Biochemist: The target is a helix-turn-helix transcriptional regulator from an unclassified Rhizobium, possibly just one domain of it: MSSQISAYSKRSMPDLNDAELSILRLAANGYNSSRIAKETGIEIEGVKSAMQSAQIKLGATNGLQAVSIAIRCGYIGMERR

The starting antibody Fv, numbered sequentially along each chain, is: VH: EVQLVESGGGLVQPGGSLRLSCAASGFTFSDYYFVWVRQAPGKGLEWVAFIRSSDGTTYYADTMKGRFTISRDNSKNTLYLQMNSLRAEDTAVYYCTRLNVWTSYARVWGQGTLVTVSS VL: DIQMTQSPSSLSASVGDRVTITCSASSSVFLLYWYQQKPGKSPKPWIYRTSNLHSGVPSRFSGSGSGTDFTLTISSLQPEDFATYYCQHGYLLRWTFGQGTKVEIK

Here is the predicted structure of the unmutated complex.
């Protein structure tokens, strides 16, 4: 029930760490894992692990959904230009 | 207790060299990334160099490229900054700081070591 | 190659004053941190990810902003708040600090 998730999102929102936030932000701007690794200094395996951790924390089935949830819940900004 | 202690600072002539050390205790040194940050007297903070835990990959500020080398010795729990071809503008307090990918900002700082480059 | 400009560079204020410090970036940033530094001491982490107070930071401090413009506010200045405050952007690499804002007693 997507409406129940929406109703409770602010009460039990998991804390995302700096890696997870940085990676989600860059993914939202269209960066792939290789480019994210170059921009952040994280090893590419670390990028993939942090994305997977973010997916688990956010209850997402893939990276695209994780980005969508992160924007809707306010973890990352909606600034697109 | 988590501690970082810088040493090796002092007075050196222009063109000289100096090696700074940062001794770490109270945590598993090999799990962490490290950064050197400096501050000229009466001035702001400047990022100098970065080294990561996994493969020792390094990155440097453009102004230090070719002159400074960051390194680590995990068996001694010690971070180093080798500074060559020193200039007057390198006069600063040098801090080491500990990071990991989860807490990337400078949460743990050493007390700093002063490097003075003067004729 | 993002530059961070703090305003003002220094200010004088009395105990009890409301103080606002700004940090402006040359282009959009998303991870912004604040540090407090007292003379002769290393910087202390103060505010992380724009608005989150680091452990032990008094609730009179707040942070806000997004994109290119960020603020640190002290709602009622106390004697222990006289220090230099720095903003910083950057994840693991290429940290850029503002030039600092010195808060002095009037």
């Amino acid at each position: 029930m997507s409406s129940q998730i929406s109703a409770y999102s602010k009460r039990s929102m998991p804390d995302l760490n700096d890696a997870e936030l940085s990676i989600l932000r860059l993914a939202a701007n269209g960066y792939n894992s290789s480019r994210i690794a170059k921009e952040t200094g994280i090893e590419i395996e670390g990028v993939k692990s942090a994305m997977q951790s973010a997916q688990i924390k956010l209850g997402a089935t893939n990276g695209l959904q994780a980005v969508s949830i992160a924007i809707r819940c306010g973890y990352i900004g909606m600034e697109r230009r | 207790e988590v501690q970082l202690v810088e040493s090796g600072g002092g007075l050196v002539q222009p063109g000289g060299s100096l090696r700074l050390s940062c001794a770490a205790s109270g945590f598993t040194f090999s799990d962490y990334y490290f950064v050197w940050v400096r501050q000229a007297p009466g001035k702001g903070l400047e990022w100098v160099a970065f080294i990561r835990s996994s493969d020792g990959t390094t990155y440097y500020a453009d102004t230090m490229k070719g002159r400074f080398t960051i390194s680590r010795d995990n068996s001694k729990n010690t971070l180093y900054l080798q500074m060559n071809s020193l200039r007057a503008e390198d006069t600063a307090v040098y801090y080491c700081t500990r990071l990991n990918v989860w807490t990337s900002y400078a949460r743990v700082w050493g007390q700093g070591t002063l490097v003075t480059v003067s004729s | 190659d993002i530059q961070m400009t703090q305003s003002p560079s220094s200010l004088s204020a009395s105990v009890g004053d409301r103080v606002t410090i700004t940090c402006s970036a040359s282009s959009s940033v998303f991870l912004l941190y604040w540090y407090q530094q007292k003379p002769g001491k290393s910087p202390k982490p103060w505010i992380y990810r724009t608005s989150n107070l680091h452990s032990g930071v008094p609730s009179r401090f707040s942070g806000s902003g997004s994109g290119t413009d960020f603020t640190l506010t002290i709602s009622s200045l106390q004697p222990e708040d006289f220090a230099t405050y720095y903003c910083q952007h950057g994840y693991l690499l290429r940290w850029t600090f503002g030039q600092g804002t010195k808060v002095e007693i009037k």

Structural biologist: All structures and binding effects here are computed predictions, not measurements.

Biochemist: The first step is VL Y91→G in CDR-L3, where tyrosine rests against target D18, A19, S22, T40 and I42. Is it predicted to be beneficial?

Structural biologist: No, detrimental. The complex cannot be modelled reliably, probably because glycine leaves that surface uncovered. The starting design stays.

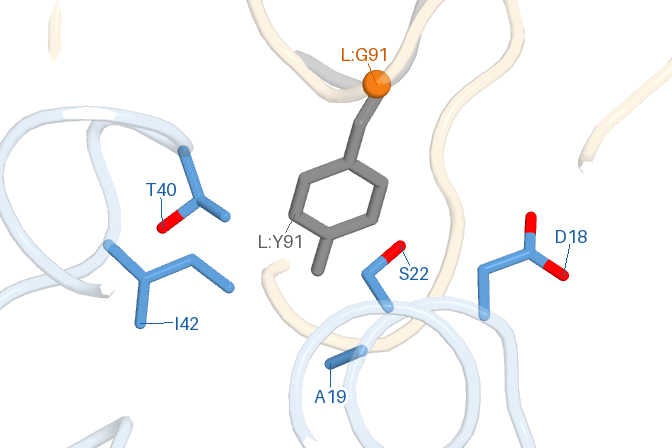
VL Y91→G by target D18, A19, S22, T40 and I42, with the old side chain gray, the new residue orange and the target blue. Dashes in these pictures mark polar contacts in a single prediction; the discussion ignores those that don't recur across predictions.

Biochemist: Does VL Y91→F, on that same patch, improve or worsen predicted binding?

Structural biologist: It improves it, giving us the current lead. Phenylalanine keeps the same partners, so tyrosine's hydroxyl may have been costly to bury.

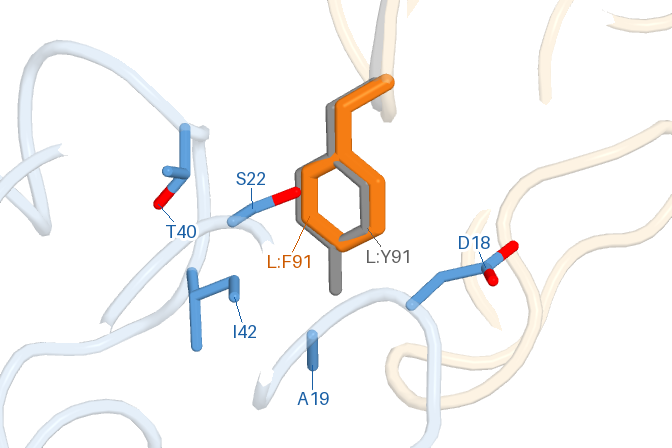
VL Y91→F with target D18, A19, S22, T40 and I42.

Biochemist: VL F30, in CDR-L1, now lies against target L21, R25 and I76. How would you characterise VL F30→Y?

Structural biologist: Neutral for predicted binding, so it is dropped. Tyrosine retains R25 and I76 and hydrogen-bonds to the target's G77 backbone, while L21 passes to VL L31. The trade apparently evens out.

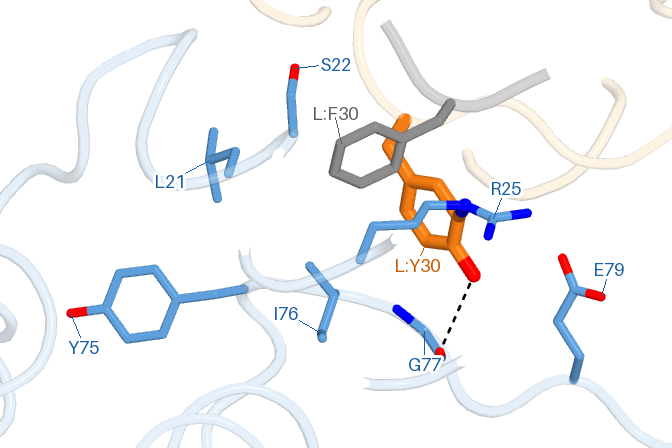
VL F30→Y near target L21, R25, I76 and G77.

Biochemist: VH Y59, in CDR-H2, only grazes target K38. Is the VH Y59→R variant expected to be less sticky?

Structural biologist: Yes, less sticky, and we keep the current lead. No dependable binding arrangement emerges. A positive charge near that lysine may be unwelcome.

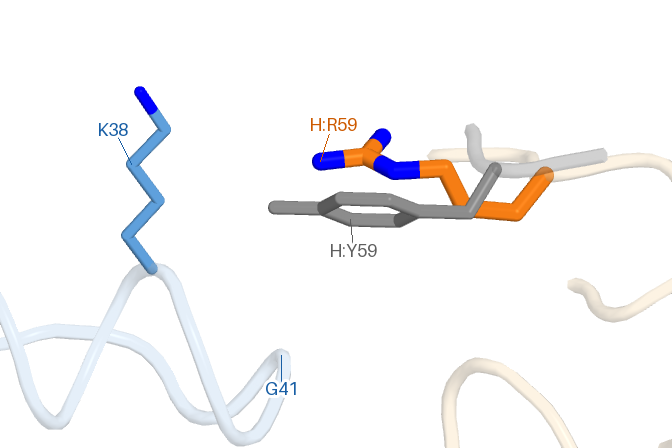
VH Y59→R with target K38 and G41.

Biochemist: Next come VH F34→M, V101→P and Y105→K. VH F34 has no stable target contact; in CDR-H3, V101 touches target I42 and Y105 brushes D18. Is the predicted effect enhancing, neutral or detrimental?

Structural biologist: Enhancing, and all three enter the current lead. VH P101 keeps I42 and accepts a backbone hydrogen bond from target A19; VH M34 and K105 make no lasting contact. VL L92 gains I42, while VL F91 loses T40 and I42, and VH W102 its backbone bond to D18. Proline may stiffen the loop, but no mutation can be credited individually.

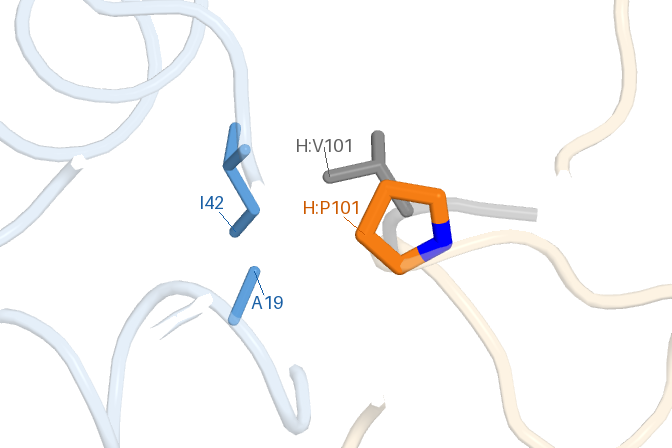
VH V101→P with target A19 and I42.

Biochemist: VH W102 contacts target A19 and G46, VL F30 covers L21, R25 and I76, and VL R94 skims K38 and E39. Do the predictions make VH W102→D with VL F30→H and R94→P beneficial?

Structural biologist: No, strongly detrimental, and the set is discarded. There is no trustworthy model to assign blame from, though proline could distort CDR-L3 and aspartate could clash with the target's acidic residues.

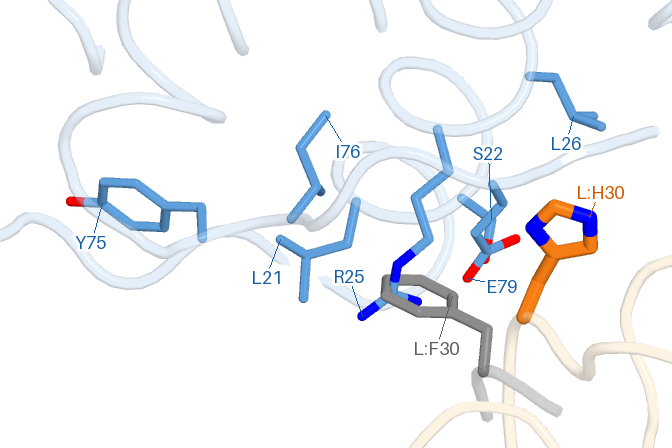
VL F30→H near target L21, R25 and I76.

Biochemist: Does VH W102→S alone, removing the ring beside target A19 and G46, improve or worsen modelled binding?

Structural biologist: Neither, so tryptophan stays. Serine only brushes target N17 and D18, and VH F50 gains G41. The large ring seems dispensable, so its loss alone is unlikely to explain the previous step.

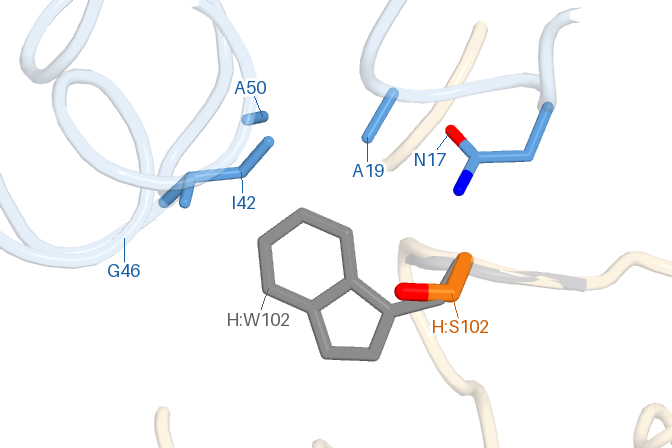
VH W102→S near target N17, A19 and G46.

Biochemist: In CDR-L3, VL F91 meets target D18, A19 and S22, VL L93 meets T40 and G41, and VL R94 grazes K38 and E39. Characterise VL F91→W, L93→F and R94→L together.

Structural biologist: Very unfavourable: predicted binding suffers badly, and none is kept. Tryptophan leaves D18 and A19, lying on S22, R25, L26 and T40. Phenylalanine adds E39, leucine has no stable partner, and VH S54 loses packing with target E43. The larger rings may not fit, but the effects cannot be separated.

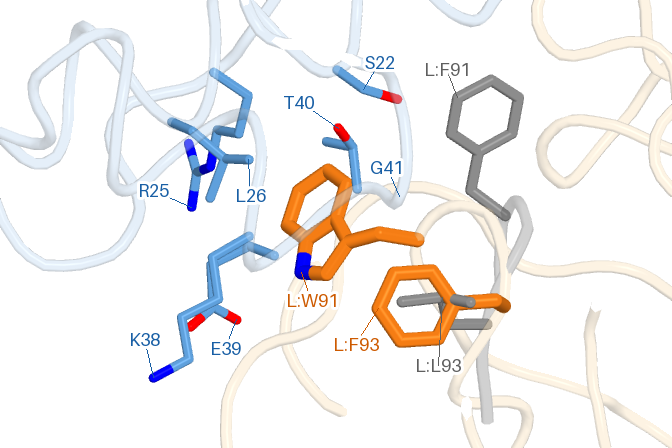
VL F91→W and L93→F near target S22, R25, L26, E39, T40 and G41.

Biochemist: In CDR-H2, VH F50 and S53 lightly touch target G41 and E43 respectively, while VL L93 rests on T40 and G41. Do VH F50→Y, VH S53→V and VL L93→R make the binder less sticky in the predictions?

Structural biologist: Yes, much less, so the current lead stands. Tyrosine hydrogen-bonds to the G41 backbone and arginine to those of K38 and E39, while valine stays marginal. Packing is lost between VH Y33 and E43, and between VH P101 and I42. Perhaps the new bonds cannot repay the lost packing and the cost of shedding water.

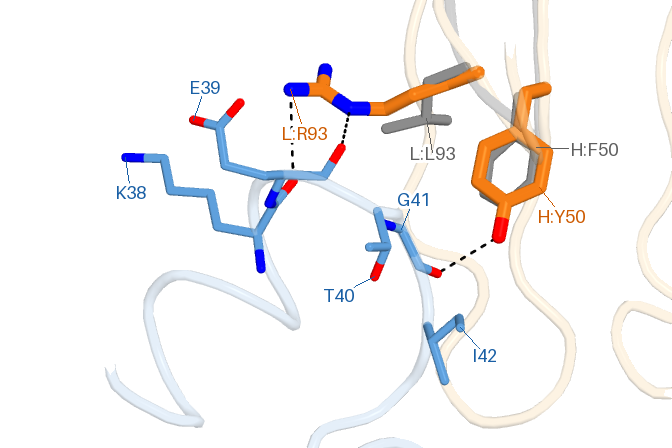
VL L93→R and VH F50→Y along target K38 to I42.

Biochemist: VH Y33, in CDR-H1, touches target I42 and hydrogen-bonds to E43. VL F30 still covers L21, R25 and I76, and VL F91 covers D18, A19 and S22. Classify VH Y33→P with VL F30→I and F91→Y for predicted affinity.

Structural biologist: Neutral, and not carried forward. Proline loses stable contact, isoleucine keeps the same partners, and tyrosine swaps S22 for I42. VH P101 loses its contacts, but VH W102 gains backbone bonds to target D18 and A19, and VH T103 bonds to D18, which may compensate.

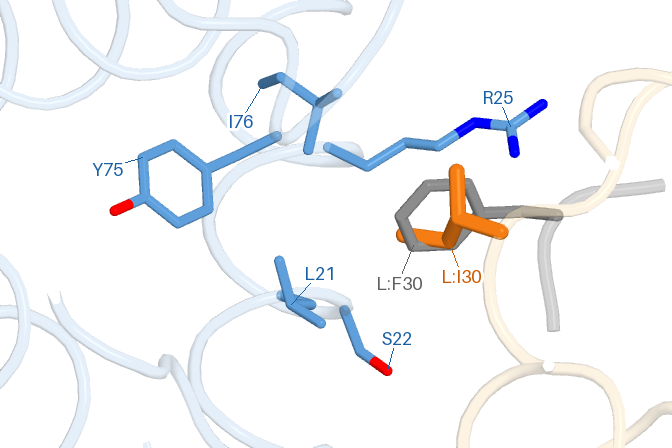
VL F30→I near target L21, R25 and I76.

Biochemist: Can VL F30→E, replacing the ring on target L21, R25 and I76, be regarded as beneficial?

Structural biologist: Yes, it is predicted to help, and joins the current lead. Glutamate still touches R25 and I76, forms a salt bridge with R25 and hydrogen-bonds to the G77 backbone. VH F50 and Y59 also gain target G41. Tyrosine bonded to G77 without benefit, so charge pairing is the likelier cause.

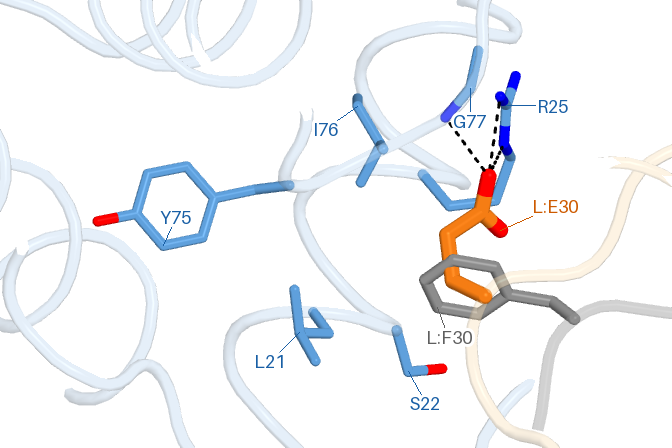
VL F30→E near target R25, I76 and G77.

Biochemist: VH S104, in CDR-H3, hydrogen-bonds to target D18. Does VH S104→D improve or worsen expected binding?

Structural biologist: Neither, and serine stays. Aspartate puts a like charge beside D18, while VH Y33 gains packing with target E43 and VL R49 with L21. The contacts don't clearly explain why the repulsion is tolerated.

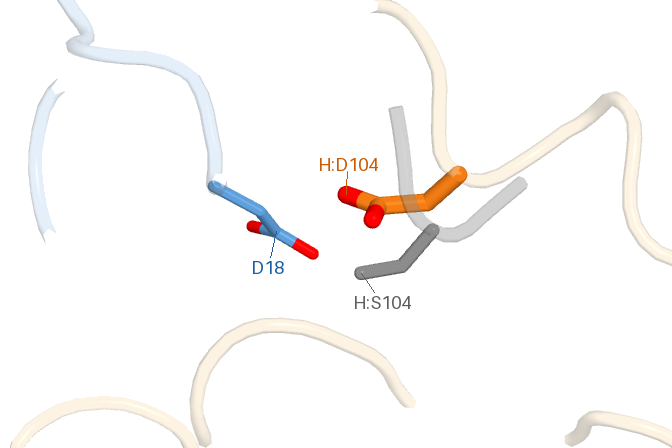
VH S104→D beside target D18.

Biochemist: VL R49, in CDR-L2, forms salt bridges with target D15 and D18. What is the effect of VL R49→Y?

Structural biologist: Predicted binding suffers greatly, so arginine stays. Tyrosine merely leans on target L21, probably leaving those aspartates without their countercharge.

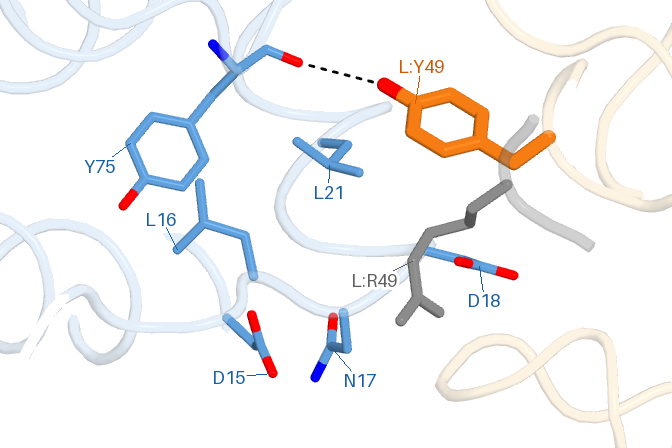
VL R49→Y near target D15, D18 and L21.

Biochemist: VL F91 now touches target D18, A19, S22 and I42. Is the VL F91→L variant predicted to be less sticky?

Structural biologist: No, about equally sticky, so we keep phenylalanine. Leucine reaches only D18 and A19, yet a smaller hydrophobic group apparently suffices.

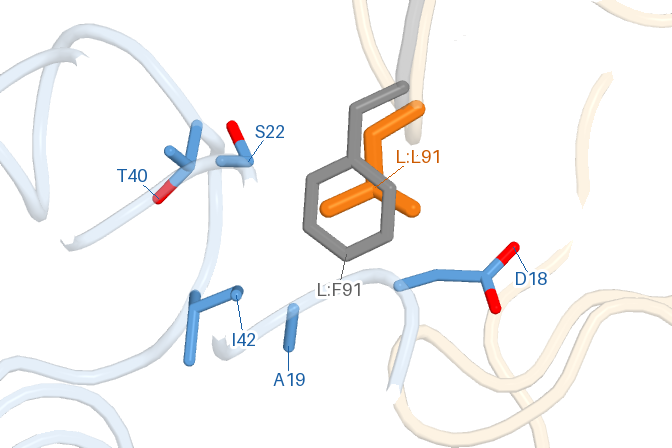
VL F91→L with target D18, A19, S22, T40 and I42.

Biochemist: And VL F91→R, replacing that same ring: enhancing, neutral or detrimental?

Structural biologist: Severely detrimental in the prediction, and it is rejected. Arginine touches D18 and A19 without forming a salt bridge, and VH P101 loses target I42, although CDR-H3 gains backbone bonds. Leucine has the same partners, so burying an unpaired charge is the likely problem.

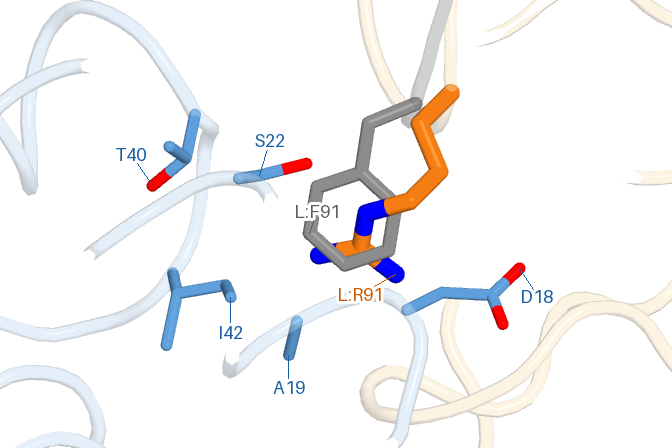
VL F91→R with target D18, A19, S22, T40 and I42.

Biochemist: Which design comes out best overall?

Structural biologist: The one carrying VH F34→M, V101→P and Y105→K with VL F30→E and Y91→F. Its interface is modelled with confidence, and it is predicted to bind far better than the start: VH: EVQLVESGGGLVQPGGSLRLSCAASGFTFSDYYMVWVRQAPGKGLEWVAFIRSSDGTTYYADTMKGRFTISRDNSKNTLYLQMNSLRAEDTAVYYCTRLNPWTSKARVWGQGTLVTVSS VL: DIQMTQSPSSLSASVGDRVTITCSASSSVELLYWYQQKPGKSPKPWIYRTSNLHSGVPSRFSGSGSGTDFTLTISSLQPEDFATYYCQHGFLLRWTFGQGTKVEIK

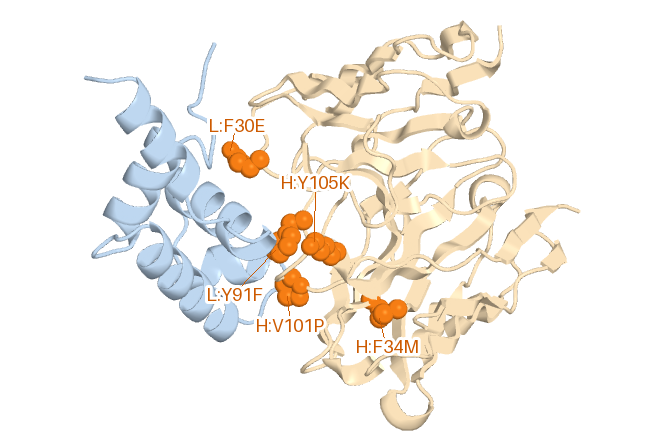
The final complex, with the target pale blue, the binder pale orange and side chains that differ from the start as orange spheres.

Biochemist: What does this target want from a binder?

Structural biologist: The predictions favour complementary charges around a hydrophobic contact: arginine at VL 49 for target D15 and D18, glutamate at VL 30 for target R25, and phenylalanine or leucine at VL 91 against target D18 and A19.

In the best model, VH P101 and VL L92 and L93 cover target T40 to I42, while VH Y33, R52 and S54 hydrogen-bond to E43 or the G41 backbone, though their individual worth is untested. VH 102 tolerates serine and VH 104 aspartate.

The predictions argue against glycine or arginine at VL 91, arginine at VH 59 and tyrosine at VL 49. They also suggest caution with several bulky CDR-L3 replacements at once, and with trading packing for extra hydrogen bonds.